Client: The target is the ribonuclease P protein component from Paracoccaceae.

Target sequence: MSRIDKKHSQACLGTIKKRSDFLKAARGRRFAAPTLLLQARHRGDGESQEEIRLGLTCSRKIGGAVVRNRAKRRLRAAAFEILPLQGRIGWDYVLVGRAQATVEQPFPNLIRDLESALARIHGNAAGG

Starting binder: PKDNSPEFKAAMDRFFEKYGNWSSVDIEEFFRALGALSDSLSDKQLGYVYKNYMDADWDPKDDQ

Backbone model:
């Protein structure tokens, strides 16, 4: 059991726990999509380079606690499906929810938007 | 406005009143405004914004 748990811990998706790391991501690369904003940064030399890390946020104005928690749960679910495959080890990603769209649009739209944002942040698209 | 002055707080209240809950406003304008805000603030100001206007999932025990 613990041998398998160690290999599962190498699945590469951790969480951003420090306020300062959220702020660093906010100043990094960004791409706005209809259901979310993606912020991304490559971690520096003094930081671990062994996992992909996820952070979640939203404006308090999108709604009360229930609405905000639903937005975060939906963004987290999309991130857990996509970041292990399309994120980069050594990078922090913060997903920012928006009013109505993050909560109300079909889940496939969140997936589509996260994939588009990752392609733009890491790709060579001319529009970027 | 300096750091957490009353003038800065009033400016942020106005920003989030205008941009914090958009259903019909141009979504590109909202996210562009949020990005520009992040780029224009000091670290201390941005930290204040995240603490007081955002609901971020950092761990308070690890907060610097």

Consultant: Every structure and binding outcome here is predicted by a model rather than measured.

Client: Is binding lost with the binder mutations E28F and L46A?

Consultant: Yes, predicted binding declines, so the starting design remains the incumbent, the best so far. In the binder's third helix, L46 rests against target L23 and R27, whereas alanine reaches only L23. In its second helix, F28 settles onto target A32, which glutamate only grazes. The shortened leucine is a plausible cause, but the two mutations aren't separated here.

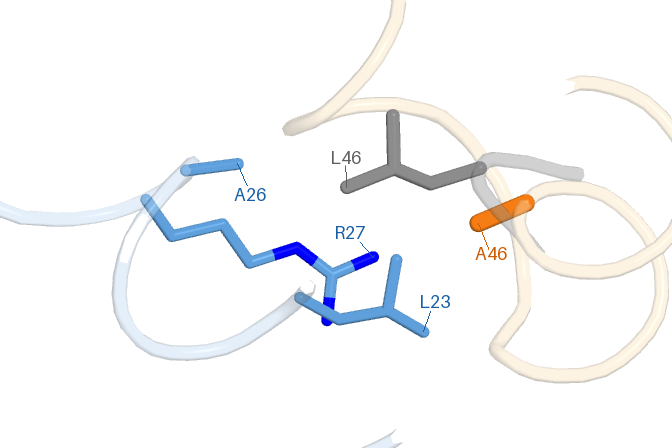
Binder L46A beside target L23, A26 and R27, with the old side chain gray, the new one orange and target residues blue. The close-ups each come from a single predicted structure, whose polar contacts are dashed; the text goes by what most predictions agree on, which may be fewer bonds.

Client: Should I expect Q64T to leave binding intact, or change it?

Consultant: Expect it to stay intact, with no change of incumbent. At the binder's tail, Q64 has no steady partner, and threonine only brushes target K18, R19 and S20. Neighboring binder D63 loses its salt bridge to target R19 at no evident cost.

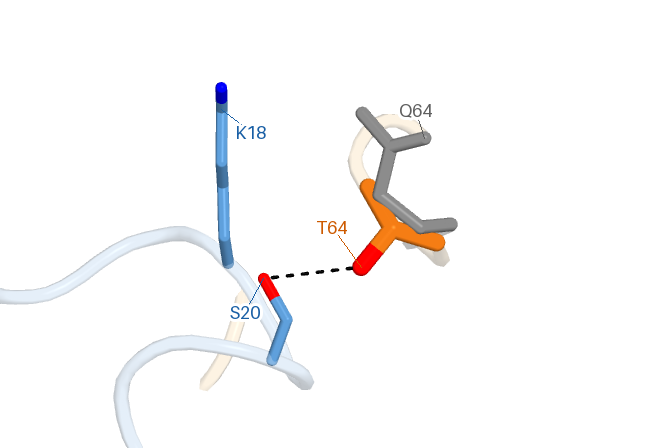
Binder Q64T with target K18 and S20.

Client: Does I27A with D43E weaken the interaction?

Consultant: No, the modelled interaction is essentially unaffected, and neither mutation is kept. Binder I27, in the second helix, lies against target P34 and R98, and alanine retains only R98. In the binder's third helix, D43 forms a salt bridge with target R27, while the longer glutamate merely skims target L23 and R27 despite carrying the same charge.

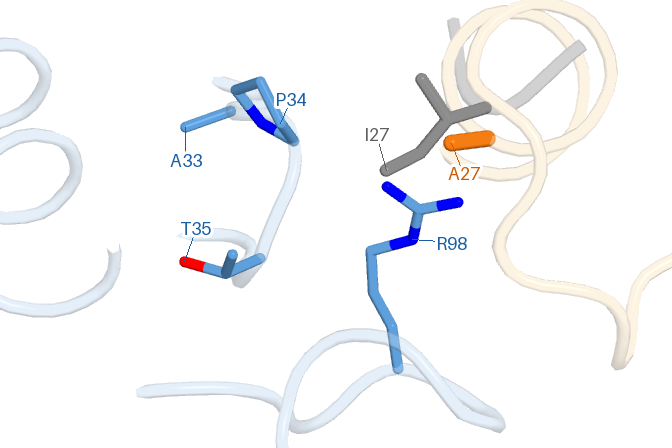
Binder I27A with target A33, P34, T35 and R98.

Client: Is any binding lost with S23Q?

Consultant: No, it's predicted to be preserved. This binder loop serine hardly reaches target R98 and Q100. Glutamine is long enough to lean on target Q100, but the added contact doesn't lift the candidate above the incumbent.

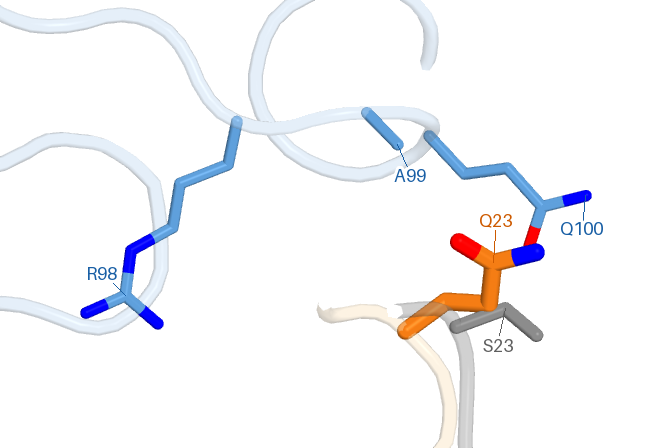
Binder S23Q with target R98, A99 and Q100.

Client: Would L41E with Y50W leave binding as it is, or change it?

Consultant: Change it for the worse, by prediction, and the candidate can't be placed reliably on the target. In the incumbent, loop residue L41 hydrogen-bonds through its backbone to target R27. Binder Y50, in the third helix, sits against target L23 and A26 and hydrogen-bonds to target Q39. Tryptophan is bulkier and lacks the hydroxyl, while glutamate puts a charge in place of a hydrophobic group. Either could be disruptive, but there are no trustworthy new contacts to judge by.

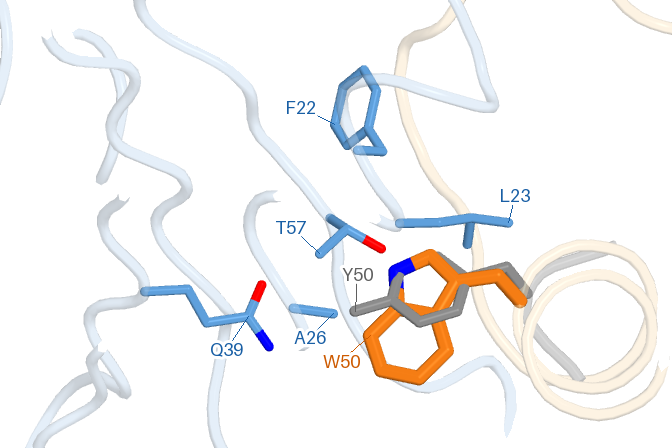
Binder Y50W with target F22, L23, A26, Q39 and T57.

Client: Does E28L weaken the binder's hold?

Consultant: No, the computed hold is much the same, and the incumbent stays. Leucine removes a negative charge from the binder's second helix, but in this setting it only grazes target A32, just as glutamate does.

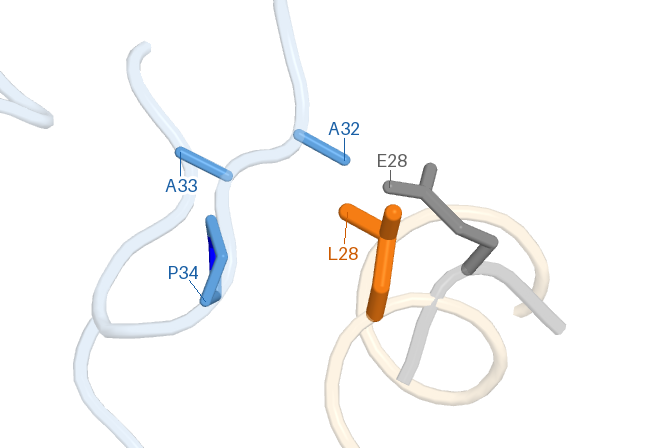
Binder E28L with target A32, A33 and P34.

Client: Is binding lost with N21Q and D57N?

Consultant: No, the model has it preserved, and neither loop mutation is adopted. Binder N21 rests on target A99, whereas glutamine only brushes it and target K61. Binder N57 gives up aspartate's salt bridge to target K72, but keeps the backbone pairing with target L56 and adds a side-chain hydrogen bond to that backbone. The pairing may matter more here than the charge.

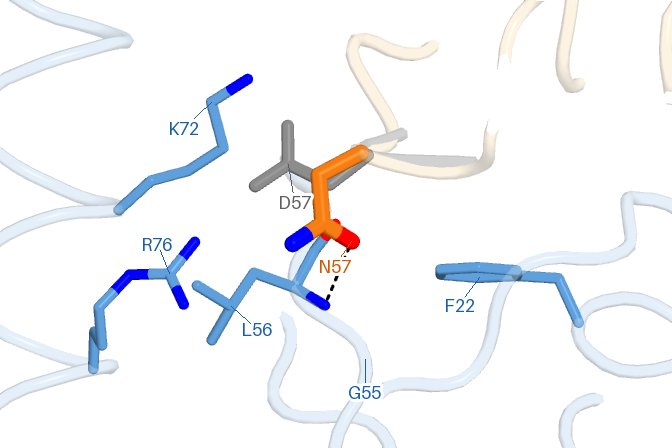
Binder D57N with target F22, G55, L56, K72 and R76.

Client: Should I expect E17D with D63L to alter binding?

Consultant: Expect it to remain intact, so the incumbent stands. In the binder's first helix, aspartate maintains glutamate's salt bridge to target K61. In the tail, leucine exchanges the salt bridge with target R19 for packing against it, as arginine's hydrocarbon stem allows. Binder N21 also gains a backbone hydrogen bond with target A99.

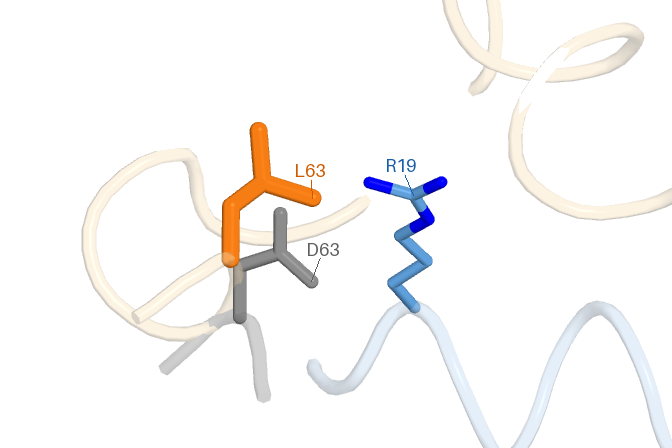
Binder D63L with target R19.

Client: Do D26S and S38I weaken the interaction?

Consultant: No, it's predicted to tighten, and this candidate becomes the incumbent. Binder I38, in the second helix, keeps serine's backbone hydrogen bond to target R27 and adds packing against target A26. Binder loop residue S26 lightly touches target R98, where aspartate has no steady contact, and binder F16, I27 and F30 gain packing on target K61, A101 and R98, respectively. Covering a nonpolar alanine with isoleucine plausibly helps, though neither mutation can take the credit alone.

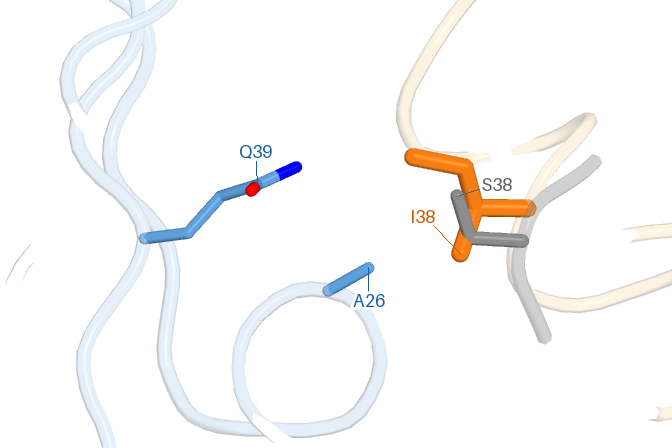
Binder S38I with target A26 and Q39.

Client: On that incumbent, is binding lost with S26Y?

Consultant: No, predicted binding is preserved, and serine stays. Tyrosine loses the light touch on target R98 and finds no steady partner for its ring. A few packing contacts shift elsewhere, but this binder loop position seems to offer a large side chain little to do.

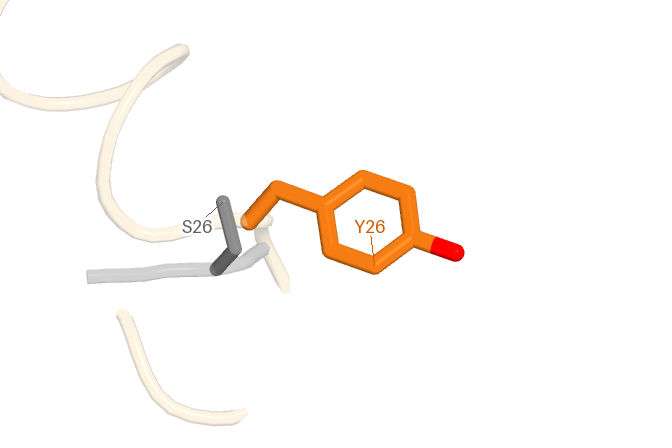
Binder S26Y, with no target residue near enough to draw.

Client: Would I27V with F31M leave binding intact, or change it?

Consultant: Leave it intact, in the model, and neither is carried forward. The contacts of the binder's second helix change considerably, though. Its F31 nestles among target A32, T35, L36, L37, V96, G97 and R98, while methionine lies along target R30, F31 and A32. Binder position 27 moves from target P34 and A101 to A32 and A33. This surface apparently accepts more than one hydrophobic arrangement.

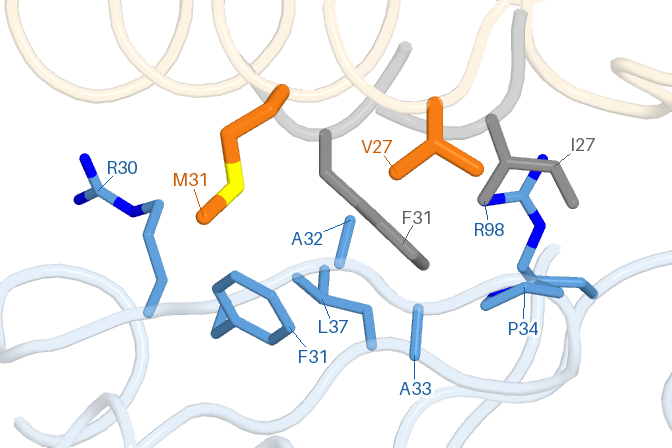
Binder F31M and I27V, the old binder overlaid on the new pose, with target R30, F31, A32, A33, P34, L37 and R98.

Client: Does M54Q weaken the interaction?

Consultant: Yes, it weakens the predicted interaction, so methionine stays. In the binder's strand, M54 lies against target S59 and hydrogen-bonds through its backbone to target R60. Glutamine keeps that bond but trades the packing for a hydrogen bond to target T57, and binder D55 stops packing against target K72. The likely lesson is that a new hydrogen bond need not repay lost packing and the cost of drawing an amide out of water.

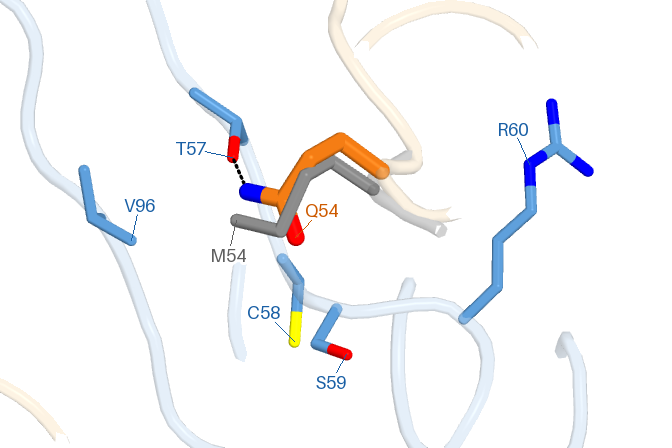
Binder M54Q with target T57, C58, S59, R60 and V96.

Client: Is binding lost with W22V and D55Q?

Consultant: No, it's computed to hold, and the incumbent is unchanged. Binder loop residue W22 rests on target R98 and A101, while valine has no steady contact. In the binder's strand, Q55 still lies against target R68 and K72 but loses aspartate's salt bridges to them, and the backbone pairing with target C58 passes to binder M54. The contacts don't readily explain why these losses cost so little.

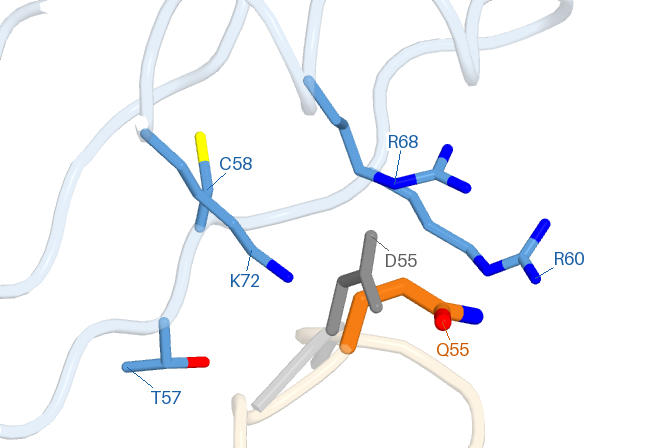
Binder D55Q with target T57, C58, R60, R68 and K72.

Client: Should I expect W22S with E28L to leave binding intact, or change it?

Consultant: Expect a change for the better, and both mutations enter the incumbent. Binder S22 replaces tryptophan's packing on target R98 and A101 with a backbone hydrogen bond to R98. Binder L28 now sits against target A32 and A33, where glutamate only skims A32, and binder F30 gains contact with target S59. Since E28L alone is neutral in the starting design, either W22S supplies the gain or leucine helps only in these altered surroundings.

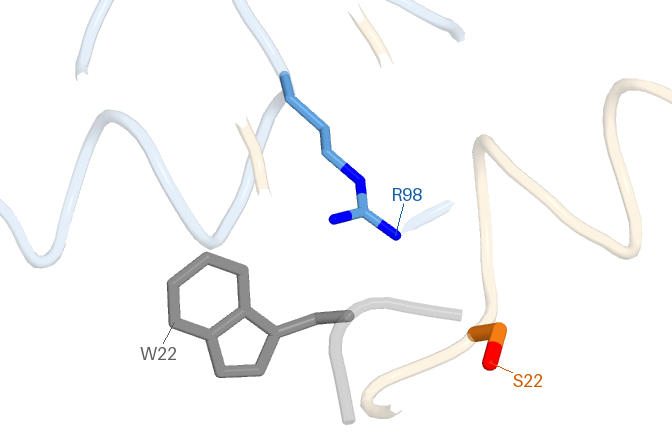
Binder W22S with target R98, the old binder overlaid on the new pose.

Client: Does I27A by itself weaken the interaction?

Consultant: No, the modelled interaction tightens, giving a new incumbent. Binder I27 here contacts target T35 and A101, whereas alanine rests on target R98. Binder F31 and M54 regain packing on target A32 and C58, and the backbone of binder G47 bonds to target R19. The smaller side chain may let the binder seat better. The same mutation is neutral alongside D43E in the starting design, so its benefit seems to depend on context.

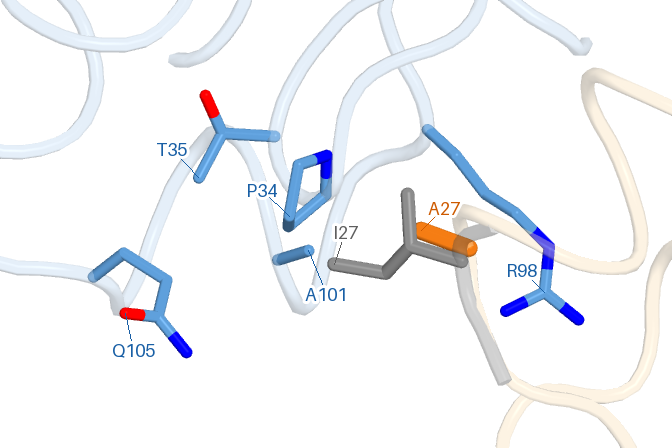
Binder I27A with target P34, T35, R98, A101 and Q105.

Client: Is binding lost with G47A?

Consultant: No, it's preserved in the prediction, and glycine stays. Alanine, in the binder's third helix, loses the backbone hydrogen bond to target R19 and just brushes target L23. That bond may contribute little, or alanine's greater preference for helices may offset its loss.

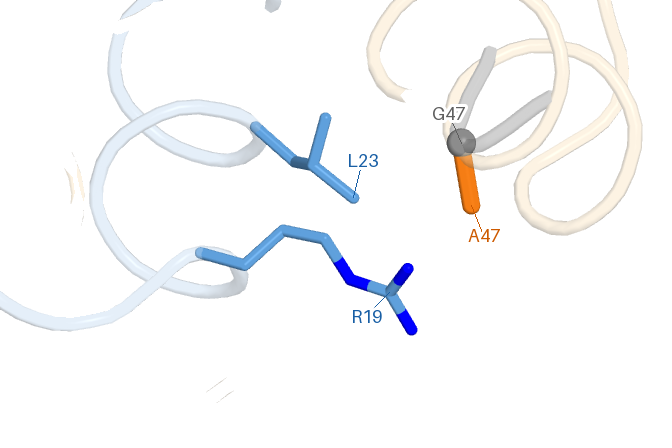
Binder G47A with target R19 and L23.

Client: Would E17K with D63E change binding, or leave it intact?

Consultant: Leave it intact, as computed, so the incumbent holds. Reversing the charge at binder position 17 removes the salt bridge to target K61 and leaves lysine without a steady partner. Binder E63 lies against target R19 without aspartate's salt bridge. Both bridges look dispensable, perhaps because water competes well for these charges.

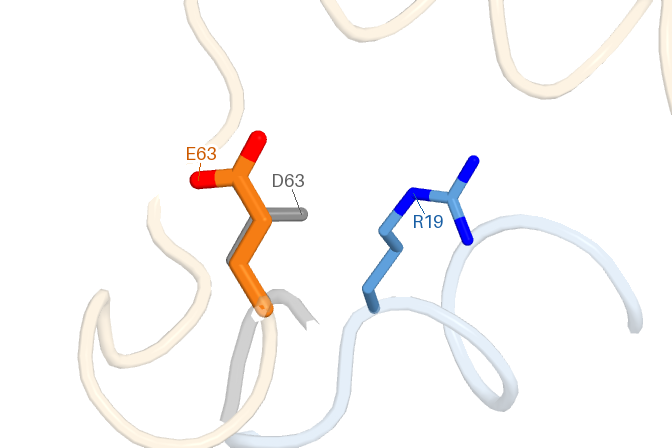
Binder D63E with target R19.

Client: Do V25A and G47A together weaken the interaction?

Consultant: No, the predicted interaction is essentially unaffected, and neither is kept. Binder loop position 25 hydrogen-bonds to target R98 through its backbone, which alanine can do as readily as valine. Binder A47 again swaps the bond to target R19 for a faint touch on target L23.

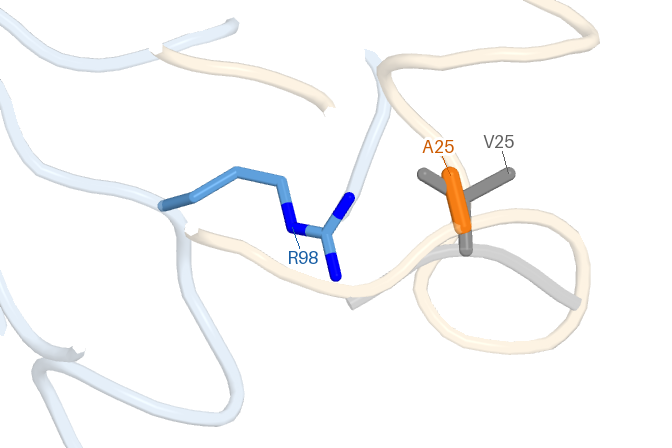
Binder V25A with target R98.

Client: Is binding lost with A27I and D55S?

Consultant: Yes, computed binding declines, and the incumbent stays. Binder I27 contacts target T35, A101 and Q105 in place of R98. Binder S55 hydrogen-bonds to target R68 and, through its backbone, to K72, but loses aspartate's packing and salt bridges with both. Binder S42 and L46 also lose contacts with target R27. Because A27I undoes a favorable mutation, the decline can't be pinned on serine alone.

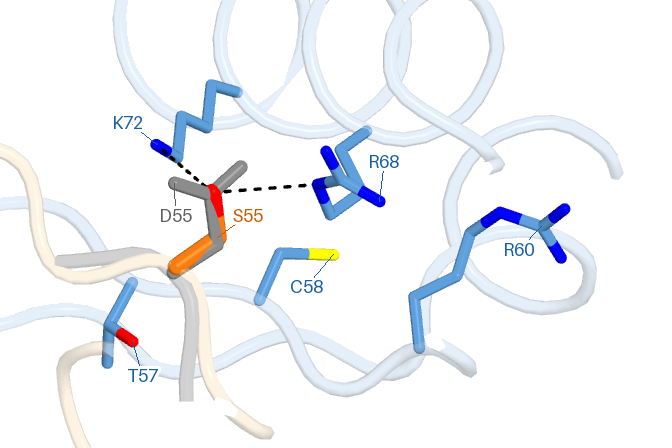
Binder D55S with target T57, C58, R60, R68 and K72.

Client: Which candidate is best overall?

Consultant: The one carrying W22S, D26S, I27A, E28L and S38I. It is predicted to bind far better than the starting design, and its interface is modelled with confidence.

Final binder: PKDNSPEFKAAMDRFFEKYGNSSSVSALEFFRALGALIDSLSDKQLGYVYKNYMDADWDPKDDQ

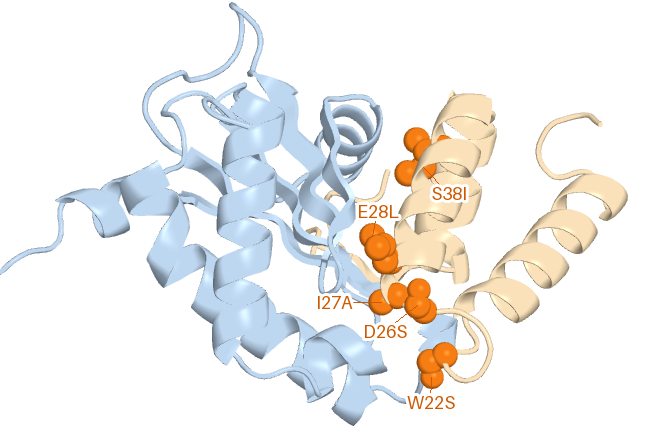
The whole final complex, with the target pale blue, the binder pale orange and side chains that differ from the start as orange spheres.

Client: What does this target want from a binder?

Consultant: The predictions favor hydrophobic helix faces alongside an extended stretch that pairs with the target's backbone. On the binder's second helix, they favor isoleucine at 38 against target A26 and leucine at 28 against target A32 and A33, though each improves the design only as part of a pair. Binder position 31 suits a large nonpolar side chain, with phenylalanine covering the patch around target L37 and V96. Near target R98, the best design has small residues: serines at 22 and 26, and alanine at 27, the only mutation shown to help by itself.

On the binder's third helix, the predictions favor keeping L46 and Y50 against the target helix bearing L23. Binder Y53, D55, D57 and D59 pair backbone to backbone with target R60, C58, L56 and K17, while binder A56 and W58 cover target F22. Binder position 54 prefers methionine to glutamine. Aspartates at binder 55 and 57 complement target R68, K72 and R76, although an amide is tolerated at either in the pairs tried.

The clearest thing to avoid is trading the packing of binder M54 for a polar contact. Shrinking binder L46 or D55, enlarging Y50 and charging L41 are also suspect, on the evidence of paired mutations only. The binder's tail and its salt bridge at position 17 are forgiving, so the predictions favor attention to well-fitted packing over any single charge pair.